Scientist: The binder covers a patch of strands and loops, rich in hydrophobic side chains, on the flagellar assembly factor FliW.

The target sequence is: MQYQVKSTILGFESVECVELNEIDELFSTLRSCDGSVSFTLVNPYALREYSFNLPIAVRVLLDINEDSKVMVYNIAVIQDPLDESCINFLAPLIFNQDNATMAQAVLDVKNHPGLGLAEPIKKFKA

The starting minibinder is: SKELEKRLTEIMEEWAVKLKLSPKQYKEATKVFEKFLKEADSPDELEILVTMYNMIMEIKNNN

Backbone model:
């Protein structure tokens, strides 16, 4: 499914359209619609308890309300072995499926002390 | 600022180990990030770090 980018993926401001494709329960790919940029995403709810305060600006940009179908993914840096791949839990990608919009949120560190920028998958696999 | 640049260099070195960057990937990441820092004007530190993380991911994804 393709999504319109409403708040930039940091460092990739020219990417205004992305396509989300599921690989499995844990991993997904996100490609710019022209195919020039690719991201690997992780479903955080397959790894850990994950909650955060969505910044108001993002909620407004994506037109999110209590009935919205919202998906959350995190950008991963994949490496070998796979369980040493790292995940950025402080900057989730937020998707509103109802209106096909997405944004990268950047979470306040003081209000989210249990979340890190580069945390390995194996930290959450017992 | 010099203090921020020193801290960002230390984080890049930490992340190079943690994210297992090859010497070629580390050189490319450092070059791209140094260019970003020269062009940035008073950026928020967390947004800089998220930008750095995203750039490293893209470098590894394409190499």
């Amino acid at each position: 499914m393709q999504y319109q980018v409403k708040s930039t993926i940091l460092g990739f401001e020219s990417v205004e359209c992305v396509e989300l494709n599921e690989i499995d329960e844990l991993f997904s790919t996100l490609r710019s619609c022209d195919g020039s940029v690719s991201f690997t995403l992780v479903n955080p709810y397959a790894l850990r308890e994950y909650s955060f305060n969505l910044p108001i600006a993002v909620r407004v940009l994506l037109d999110i309300n209590e009935d919205s179908k919202v998906m959350v993914y995190n950008i991963a840096v994949i490496q070998d072995p796979l369980d040493e791949s790292c995940i950025n839990f402080l900057a989730p990608l937020i998707f509103n499926q109802d209106n096909a919009t997405m944004a990268q949120a950047v979470l306040d560190v003081k209000n989210h002390p249990g979340l890190g920028l580069a945390e390995p998958i194996k930290k959450f696999k017992a | 600022s010099k203090e921020l640049e020193k801290r960002l260099t230390e984080i890049m070195e930490e992340w190079a180990v943690k994210l297992k960057l090859s010497p070629k990937q580390y050189k490319e990441a450092t070059k791209v990030f140094e260019k970003f820092l020269k062009e940035a004007d008073s950026p928020d530190e967390l947004e800089i770090l998220v930008t750095m993380y995203n750039m490293i991911m893209e470098i590894k994804n394409n190499n």

How do they meet?

Colleague: Binder helix 3 lies across the patch, helped by helix 1 and the following loop. All structures and outcomes here are a model's predictions, plausible but untested. Substitutions are always in the binder, and the residues named as their contacts are FliW's.

Scientist: The first round makes p.Val50Ile, p.Thr51Val and p.Tyr53Gln in helix 3. What do the originals touch?

Colleague: Val50 and Thr51 meet Leu10, while Tyr53 hydrogen-bonds to the backbone around Val77 and Asn88. The modelled interaction gets far weaker, with no reliable placement. Losing the large ring may be responsible.

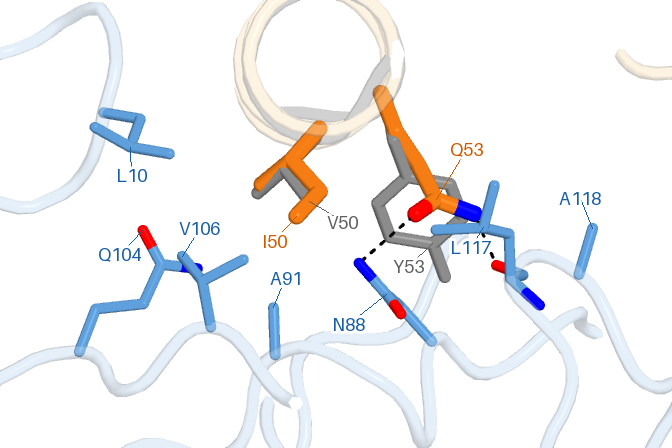
Binder p.Tyr53Gln and p.Val50Ile, old side chains gray and new orange, near target Leu10 and Asn88 in blue. The close-ups each come from a single predicted structure, whose polar contacts are dashed; the text counts only contacts that most of the models share.

Scientist: What about p.Lys18Tyr, p.Val50Leu and p.Tyr53Glu?

Colleague: Besides the same two helix 3 sites, this alters Lys18 in helix 1, which hydrogen-bonds to Gln79 and Ala118. It scores far below the start and has no clear pose. Burying a charge at position 53 is probably costly.

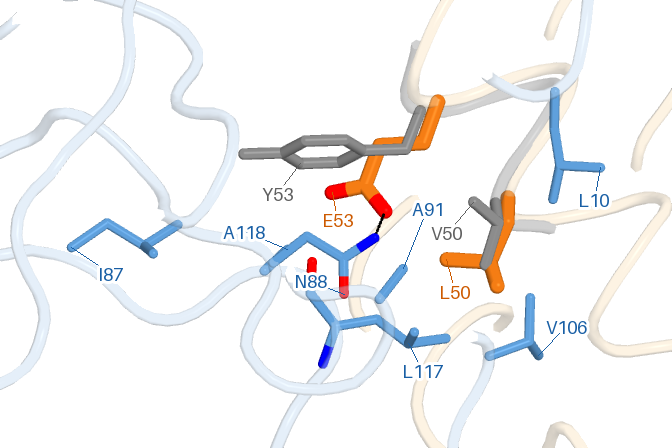
Binder p.Tyr53Glu and p.Val50Leu near target Leu10, Asn88 and Leu117.

Scientist: And p.Lys20Gly, p.Asn54Met and p.Asn61Tyr?

Colleague: Loop residue Lys20 forms a salt bridge with Glu84. In helix 3, Asn54 hydrogen-bonds to Leu10 and Gln104, and Asn61 to Ser38. The predicted interaction becomes much weaker and the placement uncertain, perhaps because several polar anchors go together.

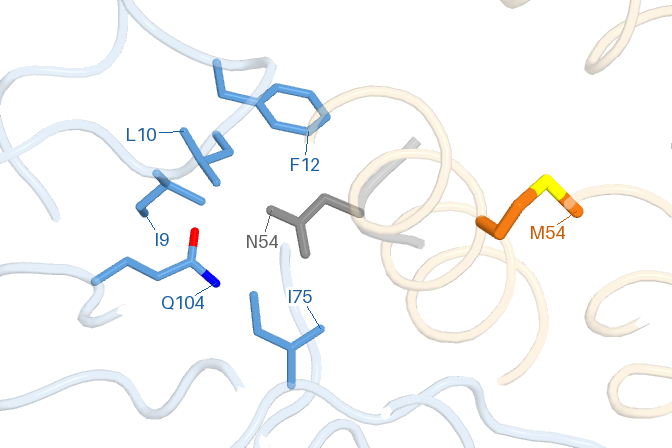
Binder p.Asn54Met, overlaid on the earlier pose, near target Leu10 and Gln104.

Scientist: How do p.Lys20His, p.Leu46Val and p.Lys60Asn fare?

Colleague: Lys20 supplies that bridge. In helix 3, Leu46 rests against Val106, Val109 and Leu117, and Lys60 reaches Val77 and Gln79. The variant scores below the start, without a dependable pose. The replacements may lack reach.

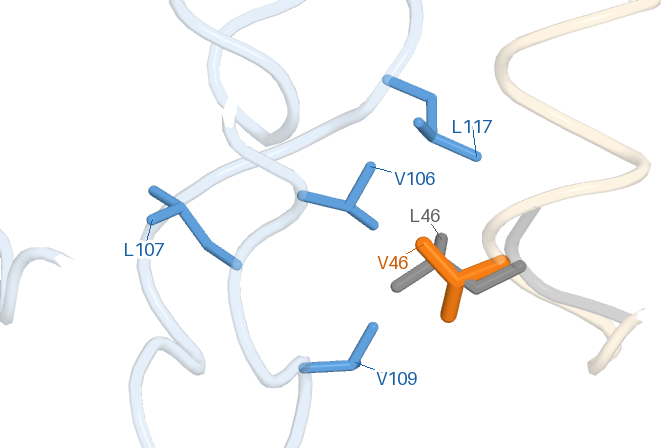
Binder p.Leu46Val near target Val106, Val109 and Leu117.

Scientist: Suppose those two helix 3 contacts change through p.Leu46Ile and p.Lys60Ser?

Colleague: The modelled interaction gets weaker. Ile46 keeps leucine's partners, but Ser60 only grazes Val77 and loses the Gln79 bond, making it the likelier cause.

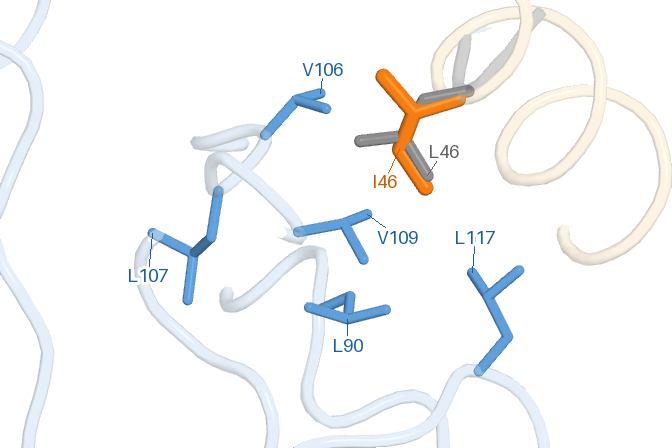
Binder p.Leu46Ile near target Val106, Val109 and Leu117.

Scientist: What of p.Leu46Tyr with p.Glu58Ile?

Colleague: Leu46 sits in its hydrophobic cluster, and Glu58, farther along helix 3, lies against Phe12. This pair scores below the start. No trustworthy pose emerges, though tyrosine may crowd the cluster.

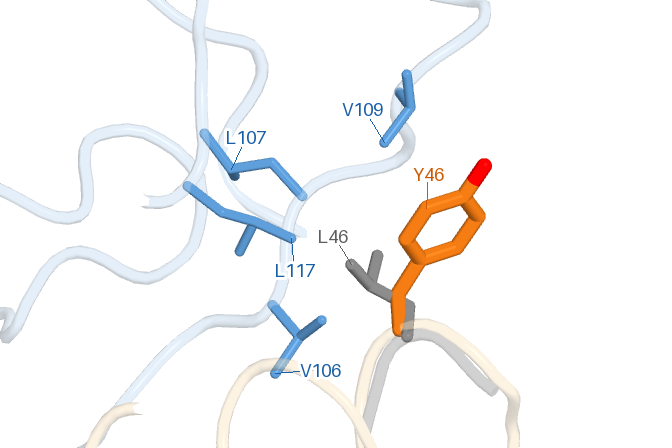
Binder p.Leu46Tyr near target Val106, Val109 and Leu117.

Scientist: And p.Trp15Met with p.Glu58Tyr?

Colleague: Trp15 in helix 1 touches Leu117, and Glu58 touches Phe12. The predicted interaction weakens. Tyr58 adds Val37 and Met15 keeps Leu117, but Lys18 loses Cys86 and Lys20 its bond to Asp80. Perhaps helix 1 shifts without the bulky tryptophan.

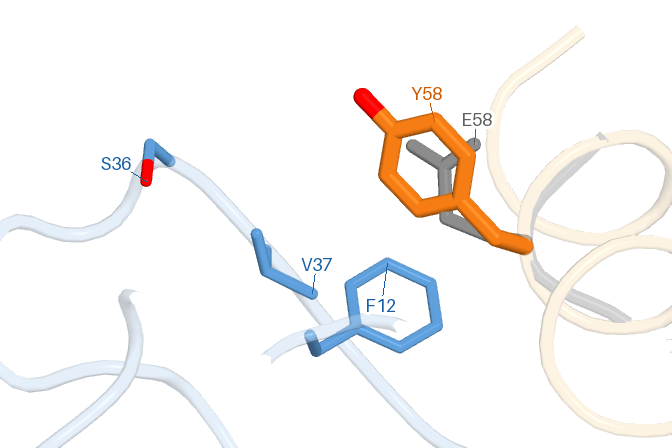
Binder p.Glu58Tyr near target Phe12 and Val37.

Scientist: What happens with p.Leu46Ile, p.Glu47Asp and p.Asn61Gln?

Colleague: The originals contact the Val106 cluster, Leu10 and Ser38, respectively. This scores above the start and becomes the working design. Ile46 and Gln61 keep those partners, while Asp47 only brushes Leu10, so the contacts don't explain the gain.

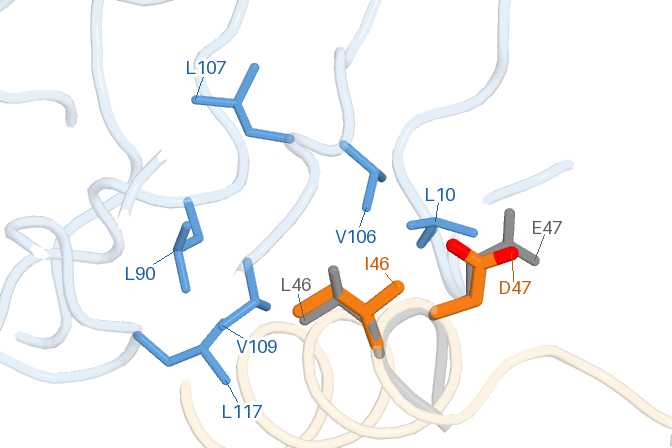
Binder p.Leu46Ile and p.Glu47Asp near target Leu10, Val106 and Leu117.

Scientist: From there, what do p.Val17Lys, p.Lys20Trp and p.Pro43Asp do?

Colleague: Val17 in helix 1 and Pro43 in a loop have no lasting partners, whereas Lys20 holds Gln79, Asp80 and Glu84. The modelled interaction gets much weaker. Trp20 trades those contacts for Pro81, and the other two remain unengaged, which suggests the lost polar links matter.

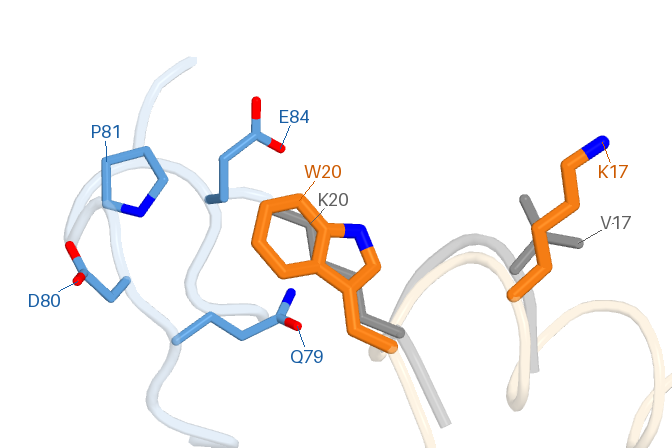
Binder p.Lys20Trp and p.Val17Lys with target Asp80, Pro81 and Glu84.

Scientist: How about p.Trp15Ala and p.Tyr53Gln?

Colleague: Both rings lean on Leu117 and Ala118. The variant falls far below the working design and cannot be placed reliably, probably because so much hydrophobic surface disappears.

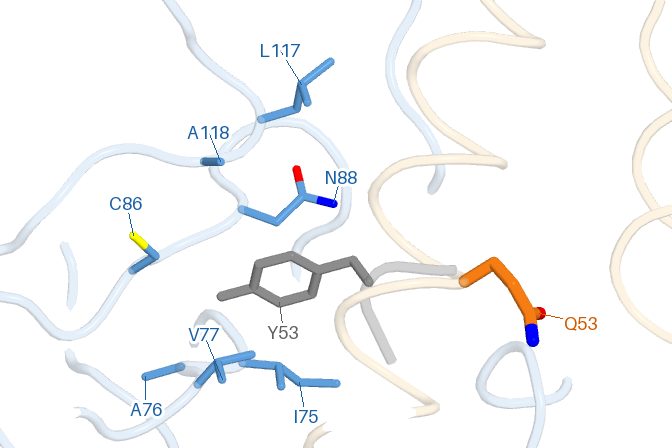
Binder p.Tyr53Gln near target Ile75, Val77 and Asn88.

Scientist: And p.Tyr53Leu, p.Met55Arg and p.Glu58Tyr, all in helix 3?

Colleague: Tyr53 has its backbone bonds, Met55 skims Gly11, and Glu58 meets Phe12. The modelled interaction gets stronger, and all three carry forward. Leu53 nestles against Asn88, Leu117 and Ala118, Arg55 bonds to Gly11's backbone, and Tyr58 covers Phe12, Val37 and Phe39. None earns sole credit, but position 53 seems to need hydrophobicity more than hydrogen bonds.

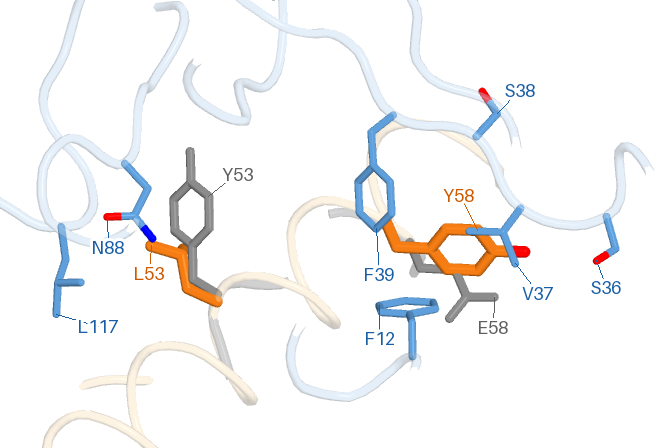
Binder p.Tyr53Leu and p.Glu58Tyr near target Phe12, Phe39 and Asn88.

Scientist: What follows from p.Lys18Tyr, p.Lys20Asn and p.Leu53Asp?

Colleague: The lysines grip Gln79, Asp80 and Glu84 between them, and Leu53 touches Leu117. This round scores far below the working design, with no settled pose. Lost lysine contacts and a buried carboxylate could both contribute.

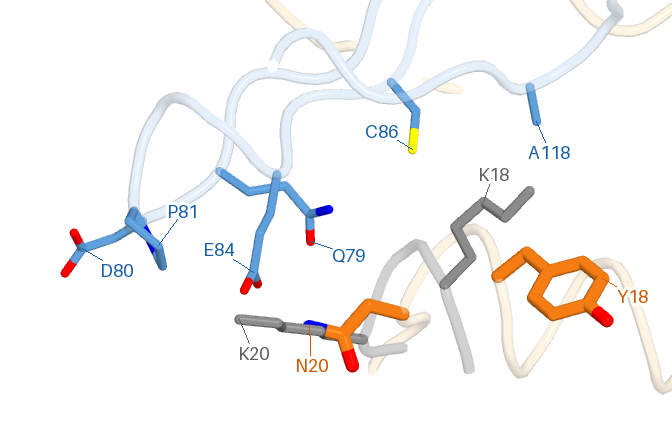
Binder p.Lys18Tyr and p.Lys20Asn, overlaid on the earlier pose, near target Gln79 and Glu84.

Scientist: What about p.Leu19Ile and p.Arg55Asn?

Colleague: Leu19 in helix 1 contacts Val77 and Cys86, and Arg55 contacts Gly11 and Phe12. The pair scores above the working design and is kept. Ile19 retains both partners, Asn55 retains only Phe12, and Lys20 regains Gln79. A subtly better fit is possible, but the contacts leave the cause open.

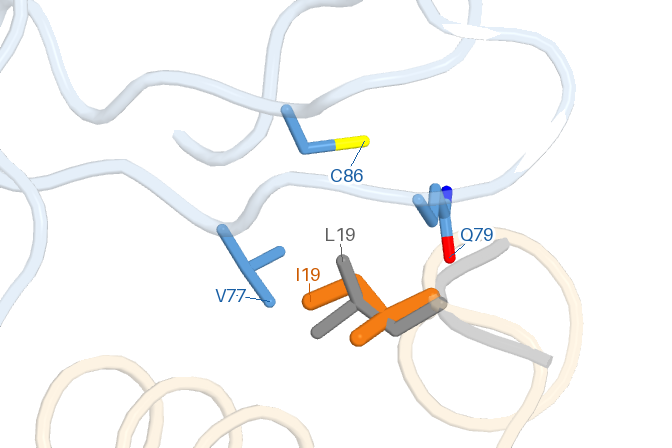
Binder p.Leu19Ile near target Val77, Gln79 and Cys86.

Scientist: And p.Ile46Trp with p.Asp47Ser?

Colleague: Ile46 occupies the Val106 cluster, and Asp47 now rests on Leu10. The predicted interaction gets far weaker. Trp46 adds Leu90 and a bond to Leu107's backbone, while Ser47 hardly reaches Leu10. The added contacts may not repay the strain of fitting a large ring, or the loss next door.

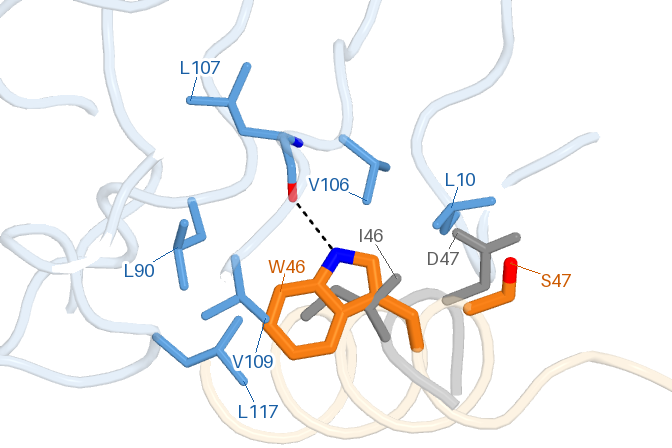
Binder p.Ile46Trp and p.Asp47Ser near target Leu10, Leu90 and Leu107.

Scientist: How do p.Asp47Lys and p.Gln61Asn compare?

Colleague: Asp47 touches Leu10, and Gln61 by now engages Ser38, Phe39 and Thr40. The result scores below the working design. Lys47 keeps Leu10, but Asn61 bonds to Ala76's backbone instead, suggesting that glutamine's extra length helps it reach Thr40.

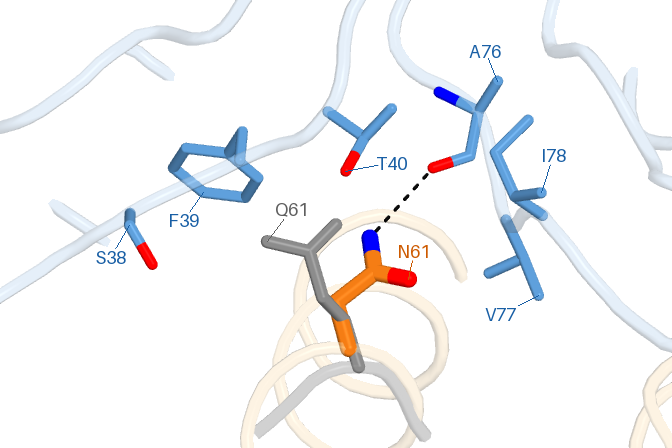
Binder p.Gln61Asn near target Ser38, Thr40 and Ala76.

Scientist: What of p.Lys20Val, p.Asn55Asp and p.Asn62Asp?

Colleague: Lys20 pairs with Glu84, Asn55 meets Phe12, and Asn62, late in helix 3, bonds to Ser38's backbone. The modelled interaction is much weaker and the pose doubtful. Removing a positive charge while adding two negative ones may suit this surface poorly.

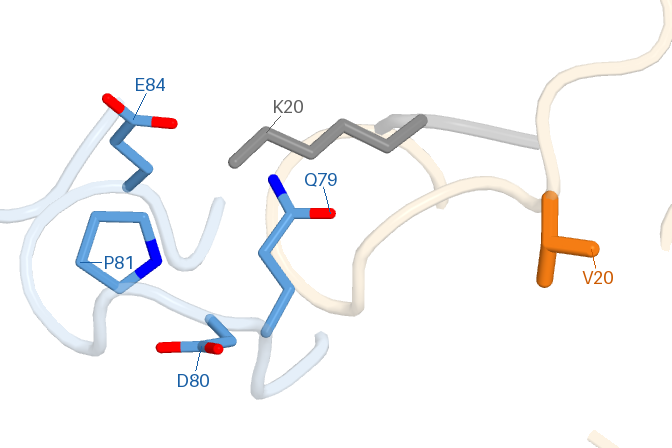
Binder p.Lys20Val, overlaid on the earlier pose, near target Asp80 and Glu84.

Scientist: And p.Trp15Ile, p.Lys18Ile and p.Lys20Leu?

Colleague: Trp15 covers Leu117 and Ala118, and the lysines make their polar links around Gln79. This scores far below the working design, with no convincing placement. Aliphatic side chains cannot form hydrogen bonds or salt bridges, which probably contributes.

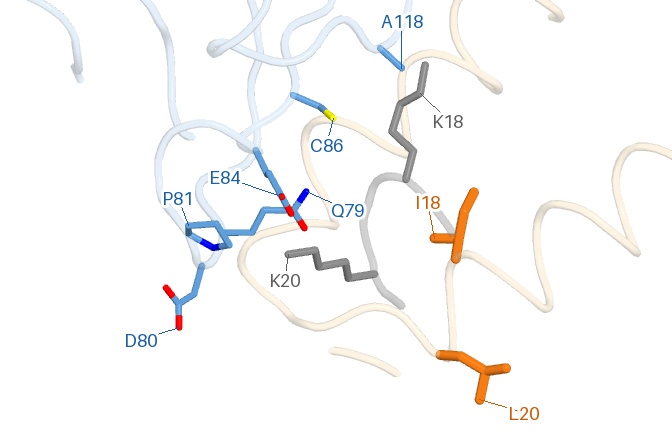
Binder p.Lys18Ile and p.Lys20Leu, overlaid on the earlier pose, near target Gln79, Glu84 and Ala118.

Scientist: Which design is best overall?

Colleague: It carries p.Leu19Ile, p.Leu46Ile, p.Glu47Asp, p.Tyr53Leu, p.Met55Asn, p.Glu58Tyr and p.Asn61Gln. It scores far above the start, with a confidently predicted interface.

Its sequence is: SKELEKRLTEIMEEWAVKIKLSPKQYKEATKVFEKFLKEADSPDEIDILVTMLNNIMYIKQNN

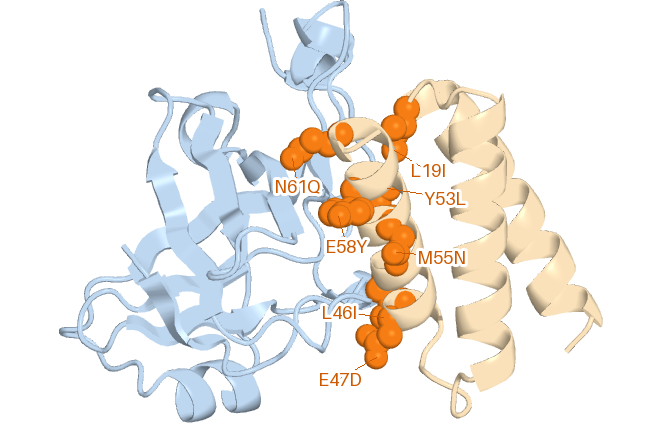
The final complex, with the target pale blue, the binder pale orange and side chains that differ from the start as orange spheres.

Scientist: So what does FliW want from a binder?

Colleague: The predictions favor a hydrophobic face on binder helix 3, with medium-sized Ile46, Val50, Leu53 and Met57, and aromatic Tyr58 against target Phe12 and Phe39. Binder Trp15 and Ile19 extend that face. Around it they favor polar anchors: binder Lys18 bonding to target backbone, Lys20 pairing with target Glu84, and the amides of Asn54 and Gln61 reaching target Gln104 and Thr40.

They disfavor polar or acidic replacements at binder position 53, large rings at 46, shorter side chains at 60, and replacing Trp15, Lys18 or Lys20. Because the substitutions come in groups, each of these preferences remains an inference.